# An antibody Fv against an excisionase-family DNA-binding domain

A histidine sits between two arginines on one helix of our target, a bacterial DNA-binding domain of the excisionase family. What should an antibody offer such a surface? Every structure and change in binding that follows is predicted by computer, and none is measured at the bench.

Target sequence: MNDGLNVTQKKERQSFGTSGHEEKNRVSRMVPRIGMTIDETADYTGIGRTTLRHLIRSGKIPTLKIGRKTIIRVDTMEYFLKINEGLNLLDNDEVRAVK

Starting Fv: VH: EVQLQESGPSLVKPSQTLSLTCSVTGDSIDDHYWSWIRKFPGNKLEYMGYINYQGSAYYHPSLKSRISITRDTSKNQYYLQLNSVTTEDTATYYCARIDGSYWGQGTSVTVSS VL: DIVLTQSPATLSVTPGDSVSLSCRASQSIEDDLHWYQQKSHESPRLLIKYASTLVSGIPSRFSGSGSGTDFTLSINSVETEDFGMYFCQQQFDDPSTFGGGTKLEIK

The two are predicted to dock like this:
Amino acid sequence: MNDGLNVTQKKERQSFGTSGHEEKNRVSRMVPRIGMTIDETADYTGIGRTTLRHLIRSGKIPTLKIGRKTIIRVDTMEYFLKINEGLNLLDNDEVRAVK
Amino acid sequence: EVQLQESGPSLVKPSQTLSLTCSVTGDSIDDHYWSWIRKFPGNKLEYMGYINYQGSAYYHPSLKSRISITRDTSKNQYYLQLNSVTTEDTATYYCARIDGSYWGQGTSVTVSS
Amino acid sequence: DIVLTQSPATLSVTPGDSVSLSCRASQSIEDDLHWYQQKSHESPRLLIKYASTLVSGIPSRFSGSGSGTDFTLSINSVETEDFGMYFCQQQFDDPSTFGGGTKLEIK
């Protein structure tokens, strides 16, 4: 996964102003993902990992299982955020589930 | 007020199928995931499985070959079917909402010849 | 499977005593540990969810603490209605599992 242009170099990284190796950009960033791990979902949404786990276990966010791995669809999370605008996600009686 | 009620036979012969119903009032089964849990003599609890919004179920691996959890949303009920029972399946069976907030009263099932 | 080990198996106390019940997980379950009370001939009653969150309607003498592998349910000033079985449950990983229980009984 390291071929893209840019290549390059690693380590610096970073970084206010980095010398010469910024081309290590990863081609993988250009392939959009439609499924995410819980950690990737936290990065994508800004919702803490612990809060996501609680929402998943209470049935508010549907998931896919691949063996022991939990995958959450991007469209699920985008919809979850949309239908819960203005609501407190820590309030288990207020949060609306994605069905 | 959310209420769950188990119903079904209290006595089942070995090798038969145990079938239980959970009737839910005060909540729609479409709005949550729903579980079956059993308690053996000696106070050991076993989580048997749950059913999700799409009607798909997760099962405890030790039961996977002989368990089925299904639902009927028009009746607001979900069901447990356990095939090929043995005396080791004697237990009190509970239905519960997945978050543990609401449980049925439990139904005692004895498997005996 | 994640094993939850509860100790002690039986705890004999006088009303008014304060007690702590232990639940230990065979691997980290973060905060995904829930405490139930079950009295004779009743269904389980959820007391504490996610290690430390007191469920609405449960008396404030109950509290929970811990994370990772070691968890504690505390009861300040046990009342006569508190006697019965206490179970912990994890839902961190499938299959969900319960501890073997602690019986709280009158001395």
């Amino acid at each position: 996964m390291n071929d893209g242009l840019n290549v390059t170099q690693k380590k610096e990284r970073q970084s206010f102003g980095t010398s010469g190796h910024e081309e290590k950009n990863r081609v993988s960033r250009m392939v959009p993902r439609i499924g995410m791990t819980i950690d990737e979902t936290a990065d994508y949404t800004g919702i803490g990992r612990t809060t996501l786990r609680h929402l998943i276990r209470s049935g508010k966010i549907p998931t896919l299982k691949i063996g022991r791995k939990t995958i959450i669809r991007v469209d699920t999370m985008e919809y979850f955020l949309k239908i819960n605008e203005g609501l407190n996600l820590l309030d288990n009686d207020e949060v609306r589930a994605v069905k | 007020e959310v209420q769950l009620q188990e119903s079904g036979p209290s006595l089942v012969k070995p090798s038969q199928t145990l079938s239980l119903t959970c009737s839910v009032t005060g909540d729609s089964i479409d709005d949550h995931y729903w579980s079956w849990i059993r308690k053996f003599p000696g106070n050991k609890l076993e989580y048997m499985g749950y059913i999700n919004y799409q009607g798909s179920a997760y099962y405890h691996p030790s039961l996977k070959s002989r368990i089925s959890i299904t639902r009927d949303t028009s009746k607001n009920q979900y069901y447990l079917q356990l095939n090929s029972v043995t005396t080791e399946d004697t237990a009190t069976y509970y239905c519960a909402r997945i978050d543990g907030s609401y449980w049925g009263q439990g139904t005692s099932v004895t498997v005996s010849s | 499977d994640i094993v939850l080990t509860q100790s002690p198996a039986t705890l004999s106390v006088t009303p008014g005593d304060s007690v702590s019940l232990s639940c230990r997980a065979s691997q980290s379950i973060e905060d995904d540990l829930h405490w139930y009370q079950q009295k004779s001939h009743e269904s389980p009653r959820l007391l504490i969810k996610y290690a430390s969150t007191l469920v609405s309607g449960i008396p404030s003498r109950f509290s929970g603490s811990g994370s990772g592998t070691d968890f504690t349910l505390s009861i300040n000033s046990v009342e006569t209605e508190d006697f019965g079985m206490y179970f912990c449950q994890q839902q961190f990983d499938d299959p969900s599992t319960f501890g073997g229980g602690t019986k709280l009984e009158i001395k």

Binder residues are marked HC (heavy chain) or LC (light chain) and numbered sequentially along each chain. Residues without a chain label belong to the target.

At the start, the LC faces the helix carrying R53, H54 and R57, while the HC covers S58, the loop residue G59 and the tail from A97 to K99. Each mutant is built on the best design so far, called the baseline, and compared with it.

## LC Y50->L/S52->K/S96->R

What happens if CDR-L2 trades a tyrosine for leucine and gains a lysine, while CDR-L3 gains an arginine?

Result: Predicted affinity increases, and this mutant becomes the baseline. LC L50 still rests against H54, though it gives up the tyrosine's hydrogen bond to that residue's backbone. LC position 52 makes no lasting contact before or after. LC R96 reaches where serine did not, hydrogen bonding to the R57 backbone despite bringing two positive charges together. That bond may help, but no edit can be credited alone.

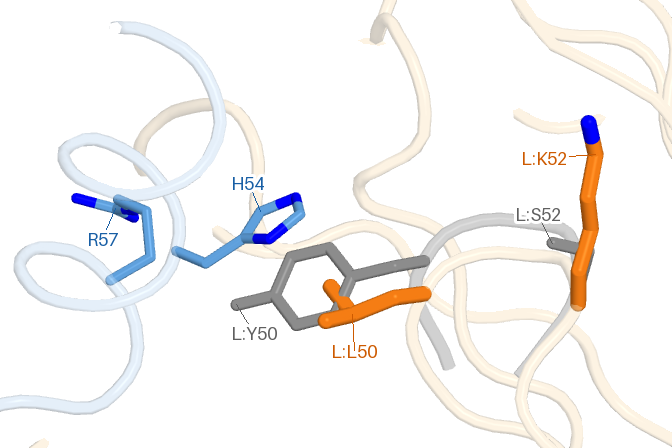
LC Y50->L/S52->K near H54 and R57, with old side chains in gray, new ones in orange and target residues in blue. Dashes in these pictures mark polar contacts in a single prediction; the discussion ignores those that don't recur across predictions.

## LC L50->T/Q91->D/D93->Y

Suppose CDR-L2 takes a threonine, and CDR-L3 an aspartate and a tyrosine. How does the design fare?

Result: Predicted affinity decreases sharply, and the complex cannot be placed reliably. In the baseline, LC L50 covers H54, LC Q91 lies against R57 and hydrogen bonds to it through the backbone, and LC D93 pairs with R68. An acid near R57 sounds attractive, but shorter side chains and a lost salt bridge may cost more.

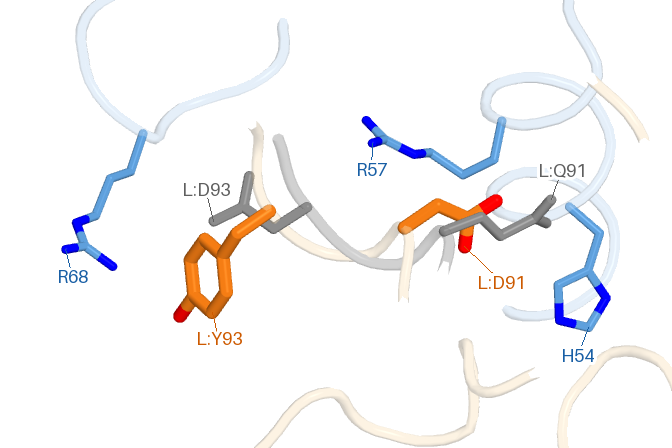
LC Q91->D/D93->Y with H54, R57 and R68.

## LC D94->E

Does one extra methylene matter in a CDR-L3 acid?

Result: Yes, there is a large decrease in predicted affinity, with no dependable binding geometry. LC D94 forms a salt bridge with R57. Glutamate keeps the charge, so the likely problem is reach, or the shape of the loop.

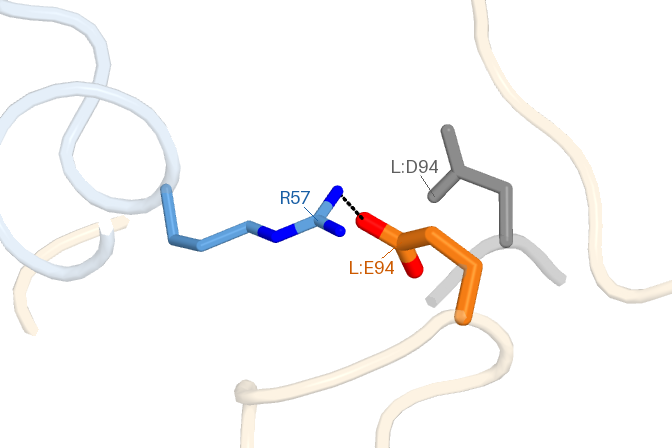
LC D94->E beside R57.

## HC Y53->R with LC D32->N/F92->Y

What comes of an arginine in CDR-H2, an amide in CDR-L1 and an added hydroxyl in CDR-L3?

Result: Predicted affinity decreases steeply, leaving the pose uncertain. HC Y53 lies on A97 and K99 and hydrogen bonds to the G59 backbone, so arginine there could be repelled by K99. LC N32 lacks the charge for the aspartate's salt bridge to R53, which LC F92 also contacts. Any of the three could be responsible.

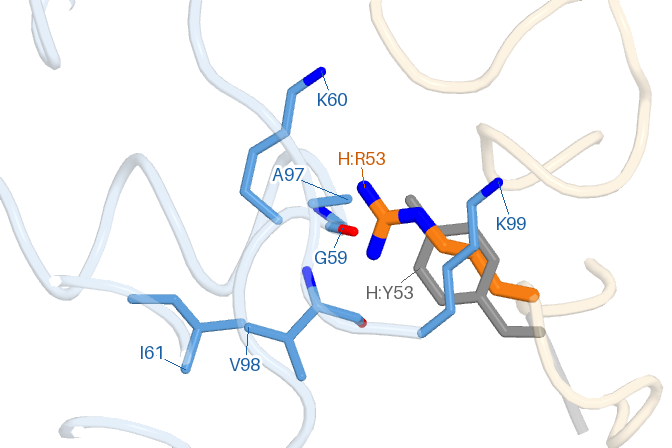
HC Y53->R, overlaid on the baseline pose, with G59, A97, V98 and K99.

## HC Y53->F/I98->F

How does the target respond to phenylalanines in CDR-H2 and CDR-H3?

Result: With an increase in predicted affinity, so both edits carry forward. HC F53 loses the hydrogen bond to G59 but now lies across A97, V98 and K99. HC F98 sits against S58, as isoleucine did. Broader nonpolar contact may outweigh the missing bond, though the two edits' shares are unknown.

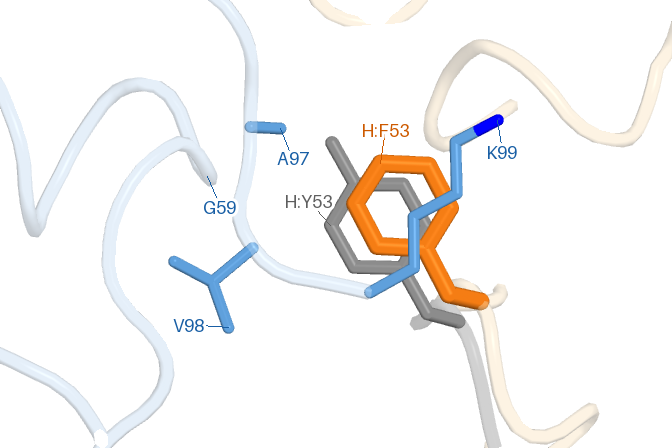
HC Y53->F with G59, A97, V98 and K99.

## LC D32->E

And if the extra methylene goes into a CDR-L1 acid?

Result: Predicted affinity increases, giving a new baseline. LC E32 keeps the salt bridge to R53 and adds close contact with both R53 and H54. The LC F92 backbone picks up a hydrogen bond to R53, while LC E30 and LC D31 lose their salt bridges to it, and LC E30 its packing too. One snugly placed acid seems to serve this arginine better than several looser ones.

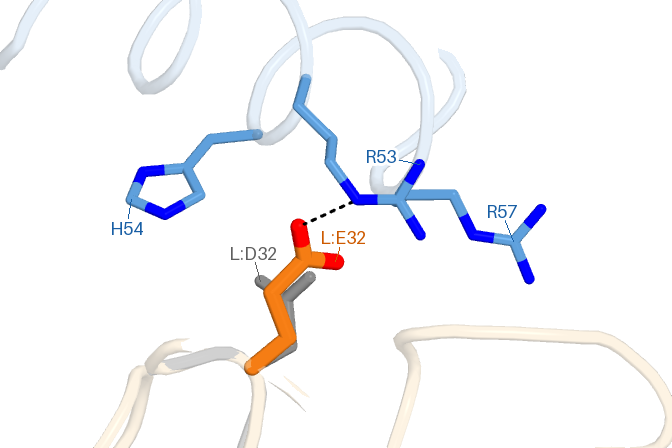
LC D32->E with R53, H54 and R57.

## HC Y33->K/F98->W with LC F92->I

What if three aromatic residues become a lysine, a larger ring and a branched chain?

Result: A large decrease in predicted affinity follows, and no clear pose emerges. HC Y33 in CDR-H1 covers G59, where the absence of a side chain lets a flat ring approach closely. Lysine offers no such face. Tryptophan might also crowd S58, and isoleucine might cover R53 less well than LC F92.

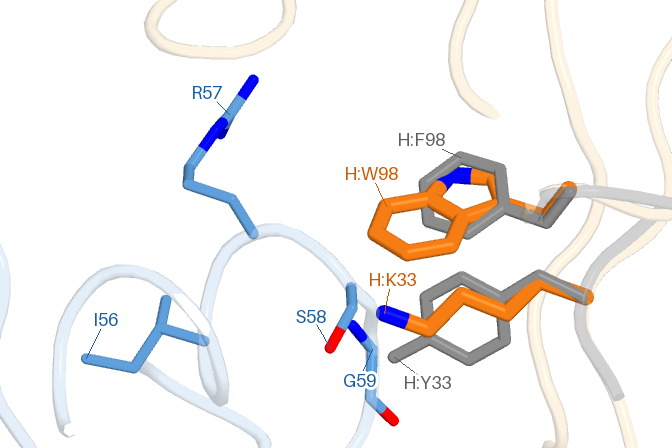
HC Y33->K/F98->W, superimposed on the baseline pose, near I56, R57, S58 and G59.

## HC Y33->Q with LC F92->G

What do glutamine and glycine do in place of two rings?

Result: Predicted affinity decreases greatly, although this mutant still has contacts to inspect. HC Q33 only grazes S58 and G59. LC G92 has no side chain to lay on R53, and its backbone hydrogen bond moves to R57. HC F53 gains G59 but loses V98, LC E32 leaves H54, and LC E30 returns to R53. These rearrangements apparently cannot replace the lost aromatic surface.

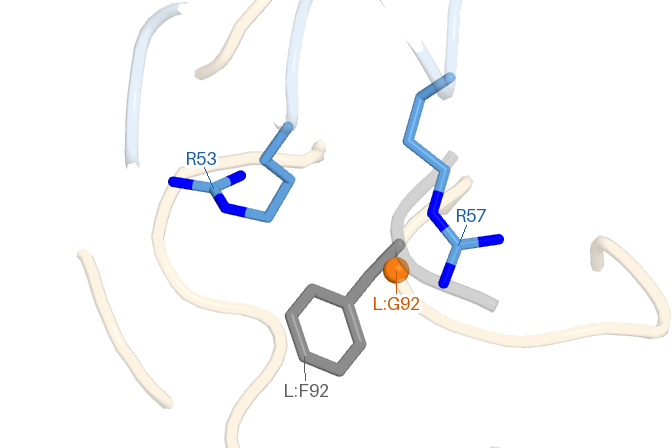
LC F92->G with R53 and R57.

## HC Y33->R with LC D93->E

How about arginine in CDR-H1, together with a longer acid in CDR-L3?

Result: The decrease in predicted affinity is large, and the docking is unreliable. LC D93 by now only brushes R53 and R57, so it has little direct contact to lose. That points toward losing the HC Y33 ring over G59, though an effect on the CDR-L3 loop remains possible.

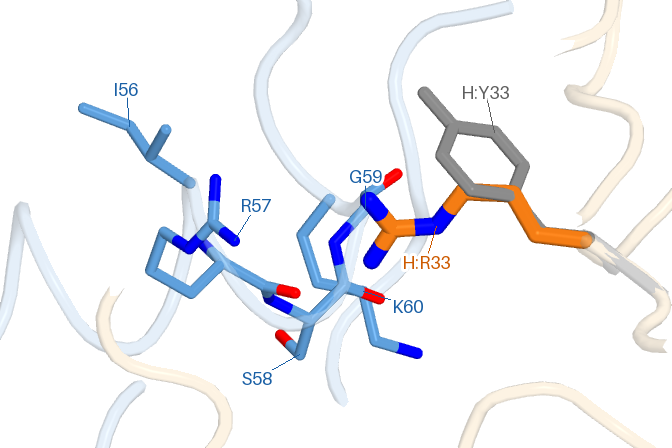
HC Y33->R, placed on the baseline pose, with R57, S58, G59 and K60.

## HC Y33->L with LC D31->P/D94->Q

What follows from leucine in CDR-H1, proline in CDR-L1 and glutamine in CDR-L3?

Result: Predicted affinity decreases heavily, with no settled orientation. Leucine is nonpolar but lacks the flat face HC Y33 presents to G59. Proline cannot make the LC D31 side-chain hydrogen bond to H54, and glutamine cannot make the LC D94 salt bridge to R57. These possible costs cannot be separated.

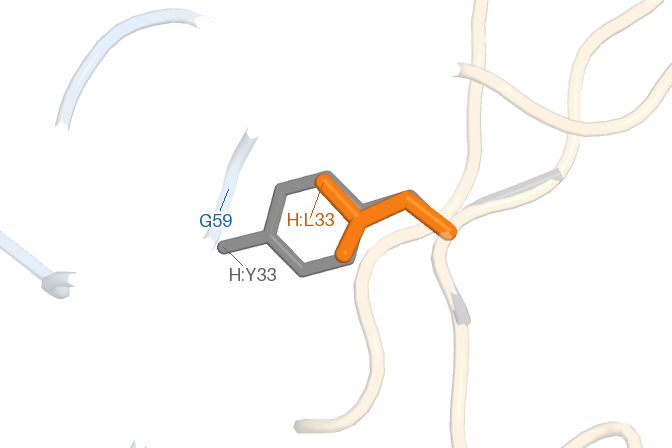
HC Y33->L beside G59, overlaid on the baseline pose.

## LC R96->F

What happens when the CDR-L3 arginine near R57 becomes an uncharged ring?

Result: Predicted affinity decreases by a wide margin, and the pose becomes doubtful. Phenylalanine removes the meeting of like charges, but also the hydrogen bond to the R57 backbone. That bond appears to be worth the repulsion. Since the starting design docks with serine here, the rigid ring may also fit badly.

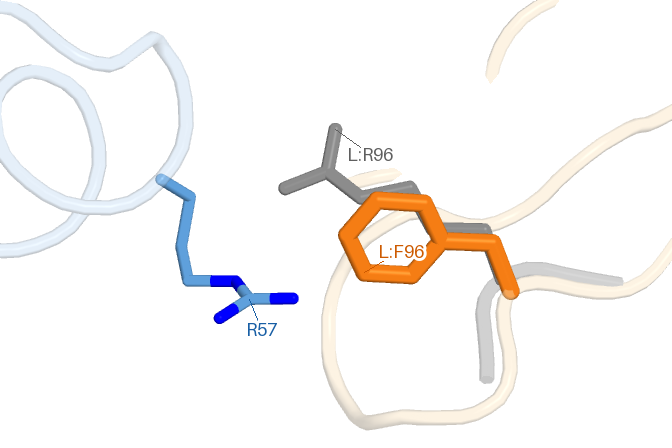
LC R96->F next to R57, superimposed on the baseline pose.

## HC Y33->E/F53->W with LC L50->R

Consider an acid in CDR-H1, tryptophan in CDR-H2 and arginine in CDR-L2. Which way does the prediction move?

Result: Predicted affinity decreases substantially, with no trustworthy complex. The ring over G59 is gone again. Tryptophan may be too bulky for the HC F53 spot on A97 to K99, and arginine replaces the LC L50 contact on H54 with a positive charge facing a basic helix.

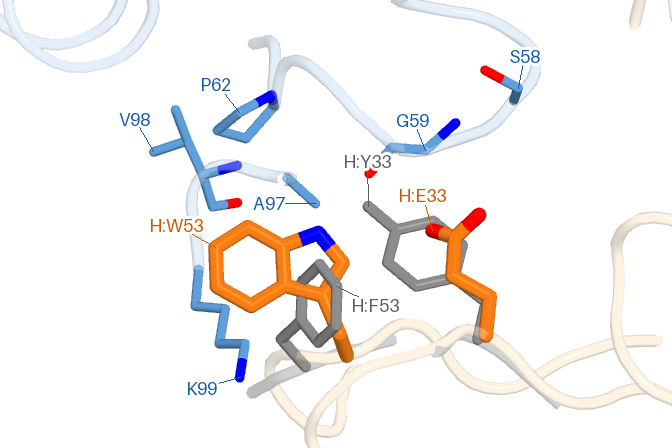
HC Y33->E/F53->W, set on the baseline pose, with S58, G59, A97, V98 and K99.

## HC F53->V with LC E32->D/D94->F

What if two side chains shrink while a CDR-L3 acid turns aromatic?

Result: Again predicted affinity decreases sharply, and the binding mode is unresolved. Valine has less surface for A97 to K99 than HC F53. LC D32 reverses the edit that added packing on R53 and H54, but earlier baselines dock with it, so it probably does not explain everything. LC F94 also forfeits the salt bridge to R57.

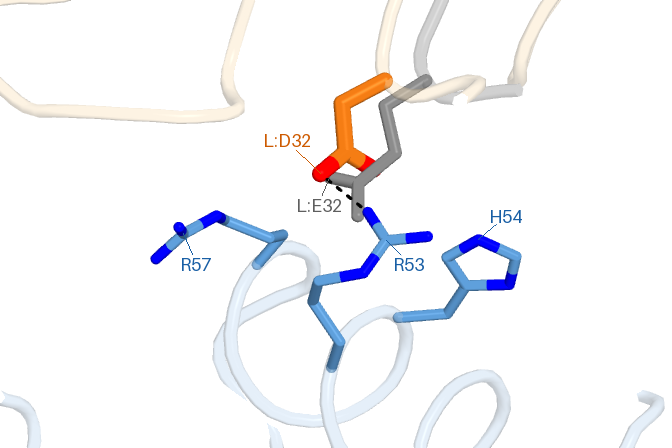
LC E32->D with R53, H54 and R57.

## LC E32->W/K49->N

How does tryptophan in CDR-L1 fare alongside asparagine in the framework?

Result: Predicted affinity shows a large decrease, without a convincing pose. LC K49 only skims N92 and D93, whereas LC E32 fits against H54 and pairs with R53. Replacing that acid with a bulky neutral ring is the likelier cause.

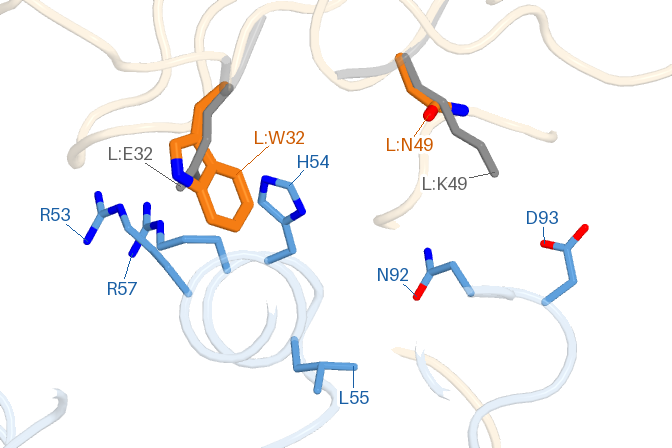
LC E32->W/K49->N, overlaid on the baseline pose, with R53, H54, N92 and D93.

## LC K49->A/D93->K/D94->N

What happens when the framework lysine becomes alanine and two CDR-L3 acids become lysine and asparagine?

Result: Predicted affinity decreases strongly, and no firm placement is found. LC K49 and LC D93 make only glancing contacts, but LC D94 holds R57. Neutralizing it while adding a neighboring positive charge plausibly makes the loop a poor match for the target's arginines.

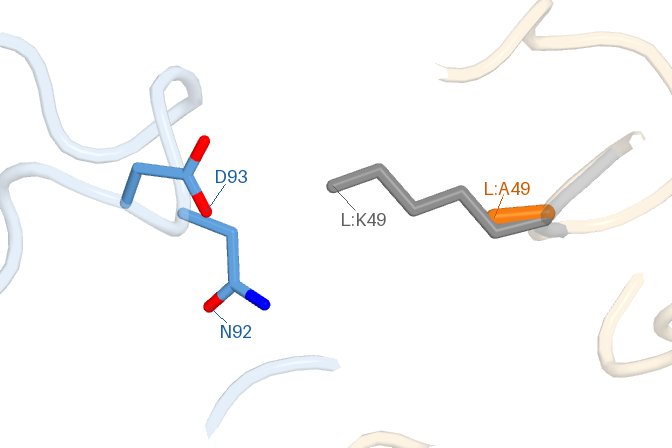
LC K49->A near N92 and D93.

## What the target wants

The best design overall is the baseline reached with LC D32->E. It combines HC Y53->F/I98->F with LC D32->E/Y50->L/S52->K/S96->R. Its predicted affinity is far above that of the start, and its interface is modelled with confidence.

Final Fv: VH: EVQLQESGPSLVKPSQTLSLTCSVTGDSIDDHYWSWIRKFPGNKLEYMGYINFQGSAYYHPSLKSRISITRDTSKNQYYLQLNSVTTEDTATYYCARFDGSYWGQGTSVTVSS VL: DIVLTQSPATLSVTPGDSVSLSCRASQSIEDELHWYQQKSHESPRLLIKLAKTLVSGIPSRFSGSGSGTDFTLSINSVETEDFGMYFCQQQFDDPRTFGGGTKLEIK

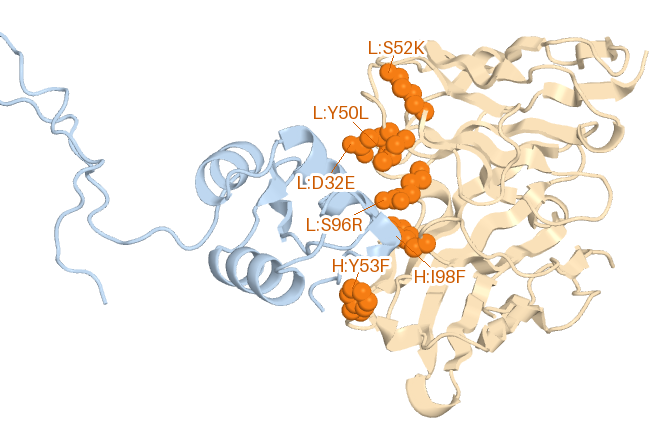
The whole final complex, with the target in pale blue, the binder in pale orange and side chains that differ from the start as orange spheres.

On the basic helix, the predictions favor acids of particular lengths: glutamate at LC 32 for R53 and aspartate at LC 94 for R57. They also favor arginine at LC 96 over phenylalanine, probably because it can hydrogen bond to the R57 backbone. Each of these preferences rests on a single-edit comparison.

The remaining evidence comes from combined edits and retained contacts. The favored design lays rings on the target: HC Y33 on G59, HC F53 on A97 to K99, HC F98 on S58 and LC F92 on R53. LC L50 and LC D31 meet H54, LC Q91 supports R57, and HC D31 and HC Q54 hold K99 through a salt bridge and a backbone hydrogen bond.

The predictions argue against lengthening or neutralizing LC D94, removing the charge at LC 32, or putting phenylalanine at LC 96. Every mutant that replaces HC Y33 or LC F92 also fares far worse, though always alongside other edits. Above all, they favor acids that fit closely against the arginines, with flat nonpolar surfaces over the neighboring loop and tail.